The target is the enamine deaminase RidA.

Target sequence: MKKKVHPLYYGGKKQKFARSVVSGGFIFLSGSSGRTIETGEVSSNDVTEQTKVALDKVTLALAEAGSNLEHIVKMTIYLRNMKDYQAMRDAEFQYYQNHCPSLAEDPPASTVVQVVSLSKPSMLVEFDAIAILPDD

Starting nanobody, numbered sequentially along its chain: QVQLVESGGALVQPGGSLRLSCAASGFPAKDYLTSWYRQAPGKEREWVAAIVGSHGITSYEDSVKGRFTISRDDARNTVYLQMNSLKPEDTAVYYCARHPPSSSNGPGYWGQGTQVTVSS

In silico complex, binder last:
């Protein structure tokens, strides 16, 4: 079984972990947060905006790996504060509705947990996605 | 009905530049992922670059990073691929694709392609 690794860069600097790993017909994404690819910094203190940035990054990583949003099968979502749950879910649903309505209709399996911290204090949310690689 | 039309493919010398355009009718470019793909003779179609979201977040395949730039003009619903420092291995038919609201395996809408040839 072969694995294919897609590197992760923030501000042009290669990170010590991958953007994604493809193996066995599955795509495993590293966590996606509100950190922009261009700077590696979080640009908003609003969980709705951080969710949109995170899902944009998921979308791009899936395209790079040869897949798309429709093929997401599992989301694990880390929140700094569970009070943001509904705002995050509303933003996630609206994102799917705008970018991949079939995913809004048939959503991925999902787990949401509150965590003590994420890797940057400004991060309010992080999305951990597993998708399938479409066969042709 | 969504329609994608690529343009700008040409014959150029190594080191040259081209700008490809992908004009779309229908869905606004800012709301959907738009990708460029390319297919060289005898090779599989490969992903080149993509742009998504209201903030215009971009990503590039490693071999074109630093040479190619994807951008868009939301008023014209057009996505561009600026290709600099072109190499013979960049020779391919370039396709734009848009990932629509309706589901499909991979991009749902494709243009007809535009030929880029890099040769002395």
């Amino acid at each position: 079984m072969k694995k294919k690794v897609h590197p992760l860069y923030y501000g042009g600097k290669k990170q010590k972990f991958a953007r994604s790993v493809v193996s066995g017909g599955f795509i495993f994404l590293s966590g996606s947060s509100g950190r922009t690819i261009e700077t590696g910094e979080v640009s908003s203190n609003d969980v709705t905006e951080q969710t949109k940035v995170a899902l944009d990054k998921v979308t791009l990583a899936l395209a790079e790996a040869g897949s798309n949003l429709e093929h997401i099968v599992k989301m694990t979502i880390y929140l700094r504060n569970m009070k943001d749950y509904q705002a995050m879910r509303d933003a996630e649903f609206q994102y799917y509705q705008n970018h991949c309505p079939s995913l809004a209709e048939d959503p991925p399996a999902s787990t949401v947990v509150q965590v003590v911290s994420l890797s940057k204090p400004s991060m309010l949310v992080e999305f951990d996605a597993i998708a399938i690689l479409p066969d042709d | 009905q969504v329609q994608l039309v690529e343009s700008g493919g040409a014959l150029v010398q190594p080191g040259g530049s081209l700008r490809l355009s992908c004009a779309a009718s229908g869905f606004p470019a800012k709301d959907y992922l738009t990708s460029w793909y390319r297919q060289a003779p005898g090779k599989e179609r490969e992903w080149v670059a993509a742009i998504v979201g209201s903030h215009g977040i971009t990503s590039y395949e490693d071999s074109v990073k630093g040479r190619f730039t994807i951008s868009r003009d939301d008023a014209r619903n057009t996505v561009y691929l600026q290709m600099n420092s072109l190499k013979p291995e960049d020779t391919a038919v370039y396709y734009c694709a848009r990932h629509p609201p309706s589901s499909s395996n991979g991009p749902g809408y494709w243009g007809q392609g535009t030929q880029v040839t890099v040769s002395s």

All structures and binding effects described here are computed predictions, and none has been measured in an experiment.

## Round 1: His99Tyr

Problem: Does His99Tyr, in the binder's CDR3 loop, improve the starting design?

Solution: Predicted affinity is about the same. Tyrosine offers a larger aromatic ring, but neither version has a reliable modeled placement on RidA, so there are no contacts to compare. The starting design stays.

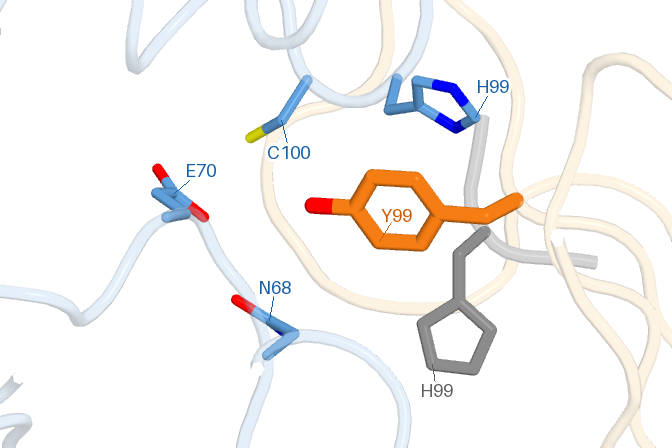
His99Tyr, with the old side chain in gray, the new one in orange, and target residues Asn68, Glu70, His99 and Cys100 in blue. The close-ups each come from a single predicted structure, whose polar contacts are dashed; the text goes by what most predictions agree on, which may be fewer bonds.

## Round 2: Asn105Thr

Problem: What happens with Asn105Thr, further along CDR3?

Solution: The mutation is predicted to be tolerated, without benefit. One small polar side chain replaces another, and where the nanobody sits remains uncertain. The binder keeps Asn105.

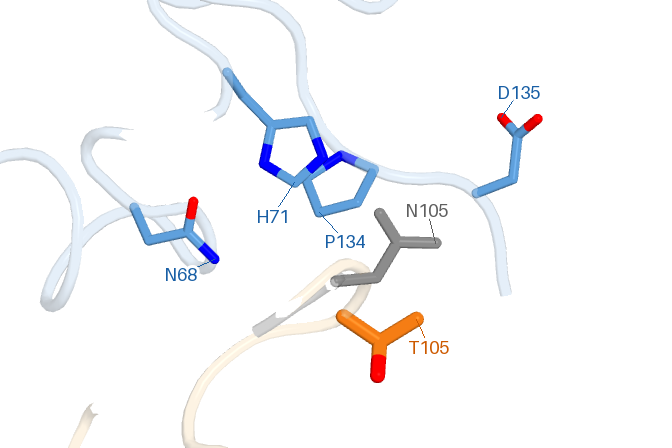
Asn105Thr with target residues Asn68, His71, Pro134 and Asp135.

## Round 3: Leu33Val

Problem: Leu33Val shortens a hydrophobic side chain in CDR1. How does it fare?

Solution: Predicted affinity decreases, so the binder keeps Leu33. Valine has less reach and branches closer to the backbone, but with both complexes uncertain, no particular contact can be blamed.

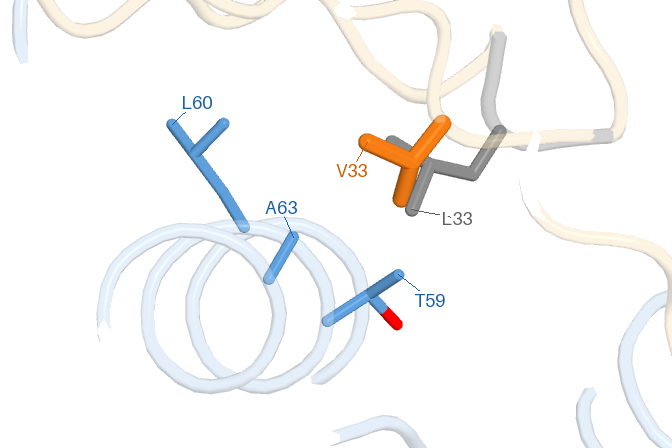
Leu33Val with target residues Thr59, Leu60 and Ala63.

## Round 4: Ser104Lys

Problem: What does Ser104Lys do by placing a long, positively charged side chain in CDR3?

Solution: It is predicted to be advantageous, and this variant becomes the best design so far. The serine version has no dependable placement on RidA. In the new complex, the lysine makes no consistent contact with the target, so direct interactions do not explain the gain.

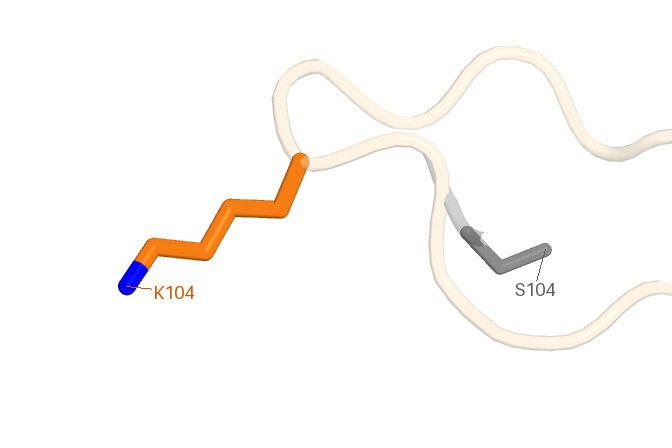
Ser104Lys, with the old binder superimposed on the new placement and no target residue near enough to draw.

## Round 5: Thr58Ser

Problem: Thr58Ser removes a methyl group in CDR2 while keeping the hydroxyl. Does that matter?

Solution: Predicted affinity is higher, and the mutation is carried forward. Threonine only grazes the target's Ile37, Glu38 and Leu60, and serine still grazes Ile37 and Leu60. An unbranched residue may let this stretch of backbone settle more easily, though such faint contacts offer little evidence.

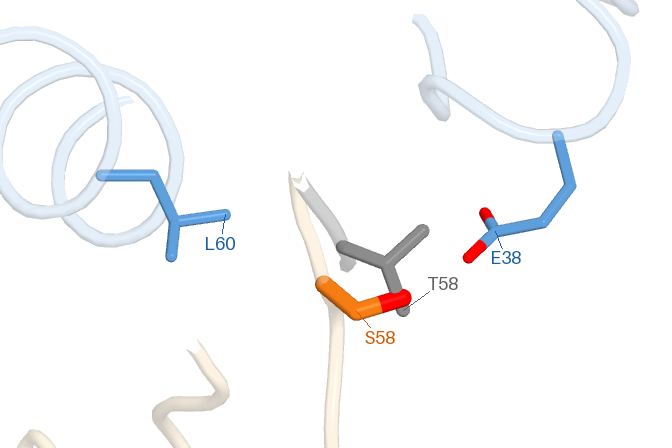
Thr58Ser with target residues Glu38 and Leu60.

## Round 6: Ile57Met

Problem: Next door in CDR2, Ile57Met trades a branched side chain for a longer, flexible one. What follows?

Solution: The mutation is predicted to stabilize the complex and joins the best design so far. Isoleucine rests against the target's Asp56, Lys57 and Leu60. Methionine gives up Leu60, keeps the others, and reaches Val53 on the same helix as well as Thr36 and Ile37 in a target loop.

Its flexible, nonpolar chain plausibly suits the space between helix and loop. Its neighbors also gain contacts: binder His55 now lies against target Thr36, and binder Ser59 forms a hydrogen bond to target Glu64.

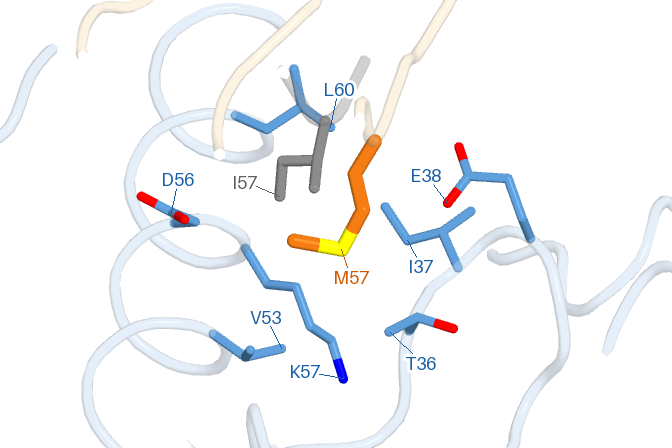
Ile57Met with target residues Thr36, Ile37, Glu38, Val53, Asp56, Lys57 and Leu60.

## Round 7: Gly106Leu

Problem: How does CDR3 respond to Gly106Leu, which adds a hydrophobic side chain where there is none?

Solution: Predicted affinity is essentially unchanged, and glycine stays. Leucine turns a glancing contact with target Asn68 into closer packing, and binder Asp62 comes to rest against target Pro7. Extra contact alone does not guarantee a predicted gain.

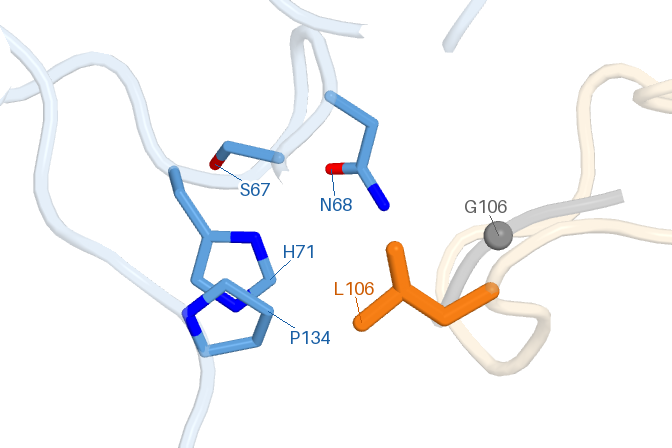
Gly106Leu with target residues Ser67, Asn68, His71 and Pro134.

## Round 8: Pro101Leu

Problem: Pro101Leu replaces a rigid ring in the binder's CDR3 with a more mobile side chain. What is the effect?

Solution: It is predicted to be damaging and is dropped. The binder's proline sits against the target's Asn98 and Pro101, whereas leucine meets target Leu69 and His99. Over in CDR2, His55 and Met57 lose their packing against target Thr36, and Ser59 loses its hydrogen bond to target Glu64. These distant changes suggest that the proline helps set how the whole nanobody sits.

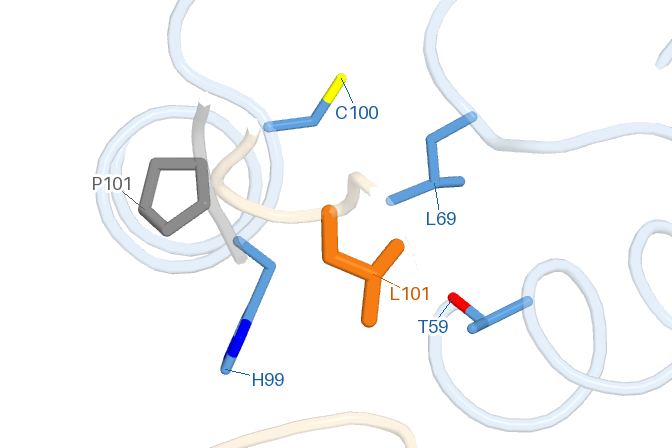
Pro101Leu, with the old binder superimposed on the new placement, beside target residues Thr59, Leu69, His99 and Cys100.

## Round 9: His55Leu

Problem: What if His55Leu makes a polar CDR2 position purely hydrophobic?

Solution: The swap is predicted to be tolerated but brings no gain, so histidine stays. Histidine contacts target Thr36 and hydrogen-bonds to Ser43, while leucine only brushes those residues and Val53. The bond from binder Ser59 to target Glu64 also disappears, suggesting that neither hydrogen bond is essential.

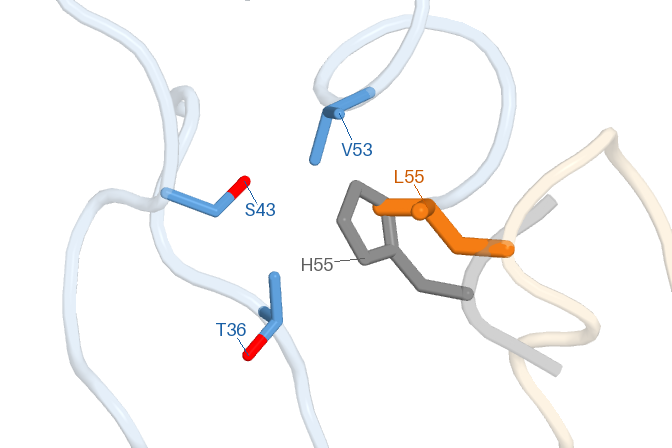
His55Leu with target residues Thr36, Ser43 and Val53.

## Round 10: His55Ser

Problem: How does a small polar residue do at the same position, with His55Ser?

Solution: Predicted affinity holds about level, and the mutation is not kept. Serine exchanges histidine's contacts with target Thr36 and Ser43 for a hydrogen bond to Asp56. Binder Met57 and Asp62 gain packing against target Leu60 and Pro7, respectively, while binder Ser59 loses its bond to target Glu64. These changes may roughly cancel.

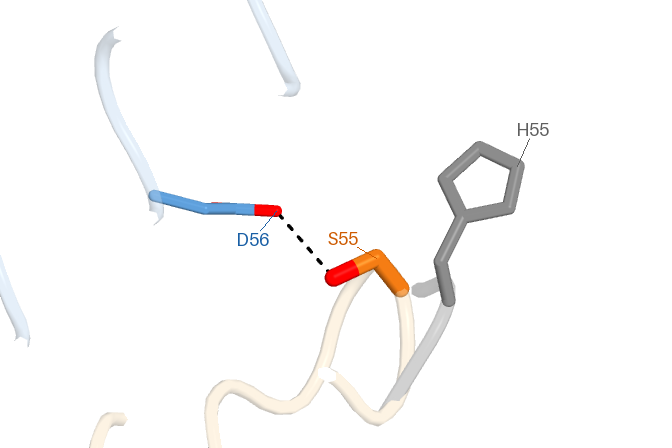
His55Ser, with the old binder superimposed on the new placement, beside target Asp56.

## Round 11: Ser59Thr

Problem: Ser59Thr adds a methyl group beside a CDR2 hydroxyl. Does the prediction move?

Solution: The mutation is predicted to be neutral, and serine stays. Both residues lie against target Leu60, but threonine lacks the hydrogen bond to target Glu64. That bond again looks dispensable, perhaps because water can satisfy the same groups.

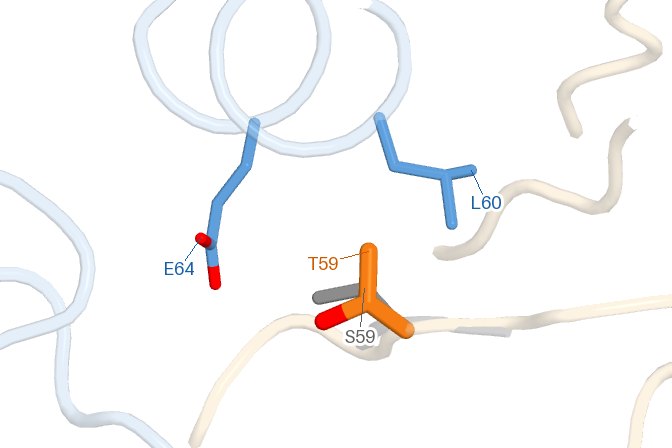
Ser59Thr with target residues Leu60 and Glu64.

## Round 12: Pro100Ala

Problem: What comes of Pro100Ala, which removes the first of two adjacent prolines in CDR3?

Solution: Predicted affinity increases, and alanine enters the best design so far. The proline only skims target His99, alanine has no persistent target contact, and binder Pro101 loses its packing against target Asn98. The contacts do not account for the gain, which might instead reflect a less constrained loop backbone.

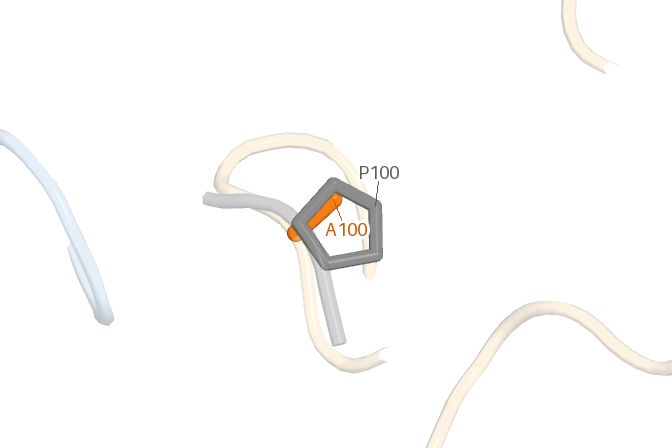
Pro100Ala, with no target residue near enough to draw.

## Round 13: His55Ser with Ala100

Problem: With Ala100 now in the binder, how does His55Ser fare?

Solution: This time it is a predicted loss, and histidine stays. Here histidine makes only light contact with target Thr36, Ser43 and Val53, while serine hydrogen-bonds to target Asp56, including through the backbone. Those bonds do not explain the decline, although they may fail to repay the cost of stripping water from an aspartate. A mutation's effect can depend on the sequence around it.

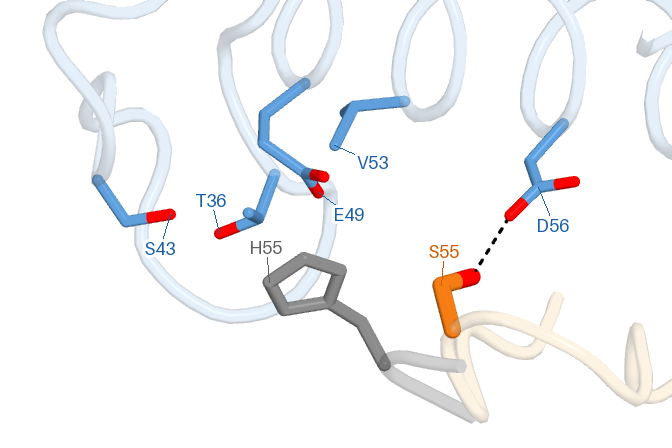
His55Ser with target residues Thr36, Ser43, Glu49, Val53 and Asp56.

## Round 14: Gly106Leu with Ala100

Problem: And how does Gly106Leu fare in the binder that carries Ala100?

Solution: Now it gives a predicted gain and is carried forward. Glycine and leucine both make only marginal contact with target Asn68, so the interface offers no clear reason. Because the same mutation is predicted to be neutral alongside binder Pro100, the two positions may work together in shaping CDR3.

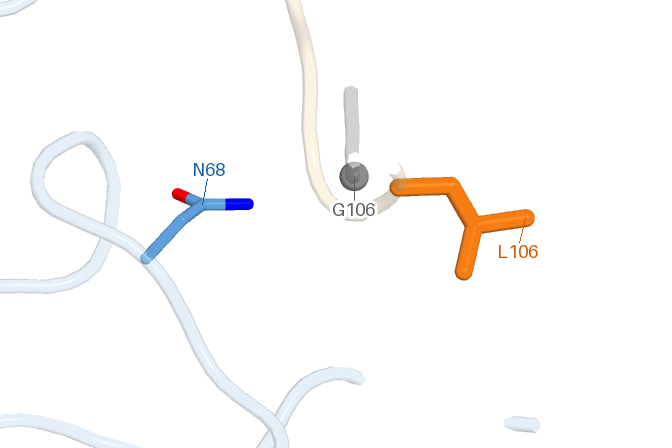
Gly106Leu with target Asn68.

## Round 15: Tyr32Asn

Problem: Tyr32Asn replaces an aromatic ring in CDR1 with a small amide. What is the result?

Solution: Predicted affinity is lower, so tyrosine stays. Either residue just brushes target Asn98 and His99, and the differences appear elsewhere. Binder Leu33 loses its packing against target Leu60, and binder His55 loses its contacts with target Thr36 and Ser43, although binder Met57 picks up Leu60. The ring may support the neighboring loops in their binding arrangement.

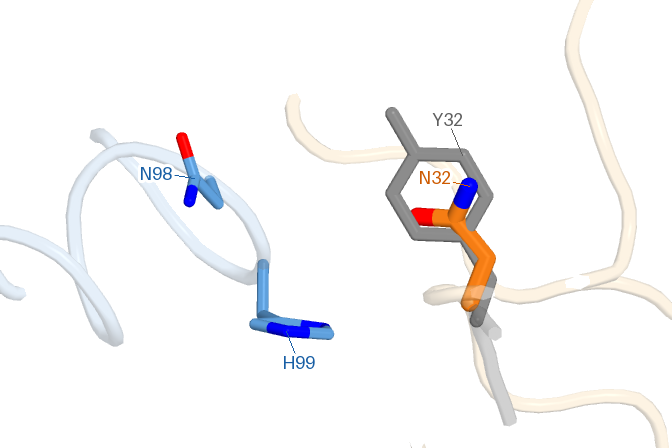
Tyr32Asn with target residues Asn98 and His99.

## Round 16: Val52Leu

Problem: What happens when Val52Leu enlarges a hydrophobic CDR2 residue by one carbon?

Solution: The mutation is predicted to destabilize the complex and is set aside. Valine fits against target Asp56 and Leu60, and leucine adds Thr59, while binder Ser59 loses its hydrogen bond to target Glu64. Earlier rounds lose that bond at no predicted cost, so a likelier cause is that leucine crowds the target helix.

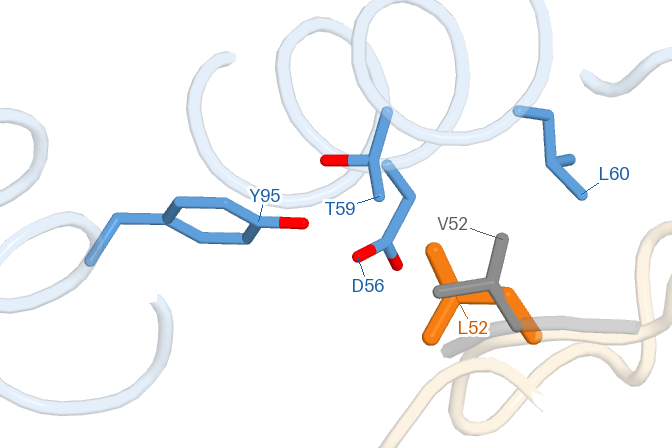
Val52Leu with target residues Asp56, Thr59, Leu60 and Tyr95.

## Round 17: Pro101Arg

Problem: How does Pro101Arg, with its long, charged side chain, suit the binder's CDR3?

Solution: Predicted affinity decreases sharply, and proline stays. Arginine keeps contact with the target's Pro101 but loses Asn98, and a new backbone hydrogen bond between binder Asp31 and target His99 does not compensate. With both leucine and arginine predicted to be damaging, proline's compact, rigid shape is probably what matters here.

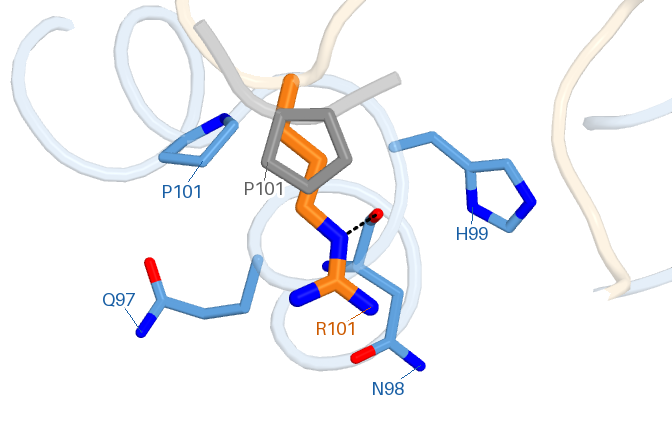
Pro101Arg with target residues Gln97, Asn98, His99 and Pro101.

## Round 18: Ala100Gly

Problem: Ala100Gly removes the remaining side chain at this CDR3 position. What does that do?

Solution: The result is a predicted loss, so alanine stays. Alanine has no lasting target contact and glycine only grazes target His99, which explains little. One reading of all three variants is that proline restricts the loop too much, glycine leaves it too loose, and alanine falls in between.

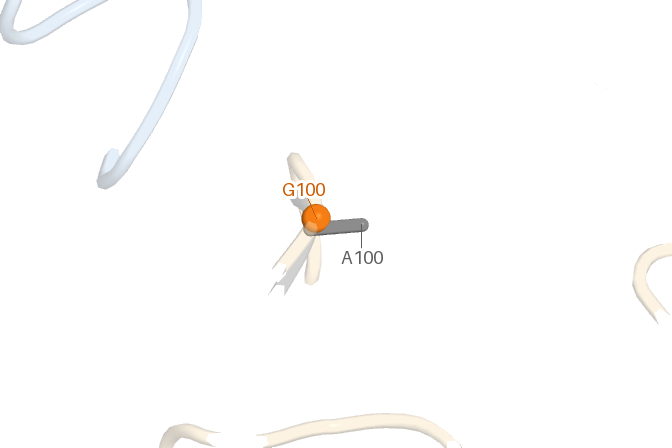
Ala100Gly, with no target residue near enough to draw.

## The final design

The best design overall comes from round 14 and carries Ile57Met/Thr58Ser/Pro100Ala/Ser104Lys/Gly106Leu. Its predicted affinity is far higher than that of the starting nanobody, and its interface is modeled with confidence.

Final sequence: QVQLVESGGALVQPGGSLRLSCAASGFPAKDYLTSWYRQAPGKEREWVAAIVGSHGMSSYEDSVKGRFTISRDDARNTVYLQMNSLKPEDTAVYYCARHAPSSKNLPGYWGQGTQVTVSS

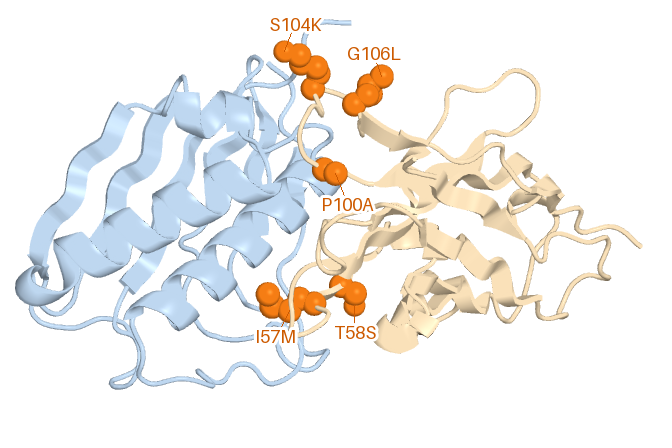
The final complex, with RidA in pale blue, the nanobody in pale orange, and side chains that differ from the start as orange spheres.

## What RidA wants from a binder

The predictions favor well-fitted nonpolar packing along the target helix that runs through Val53 to Glu64. Binder Leu33 and Val52 meet target Leu60, and size appears to matter, since shrinking the first or enlarging the second lowers predicted affinity. At binder position 57, flexible methionine is favored over isoleucine and links that helix to the target's Thr36 and Ile37. In CDR3, the predictions favor proline at 101, against target Asn98 and Pro101.

Other modeled contacts surround this core. Binder Ser58, favored over threonine, makes a backbone hydrogen bond to target Glu38. Binder His55 and Ser59 hydrogen-bond to target Ser43 and Glu64, respectively, though both bonds appear dispensable. In the framework, Trp47 rests against target Ala63 and Glu64, and Lys65 against target Tyr9, but no round tests either position.

The predictions also favor binder residues with little direct contact: tyrosine at 32, alanine at 100, lysine at 104 and, once Ala100 is present, leucine at 106. They argue against swapping the binder's Pro101 for a longer side chain, trading the ring at 32 for asparagine, putting glycine at 100, or pairing Ser55 with Ala100.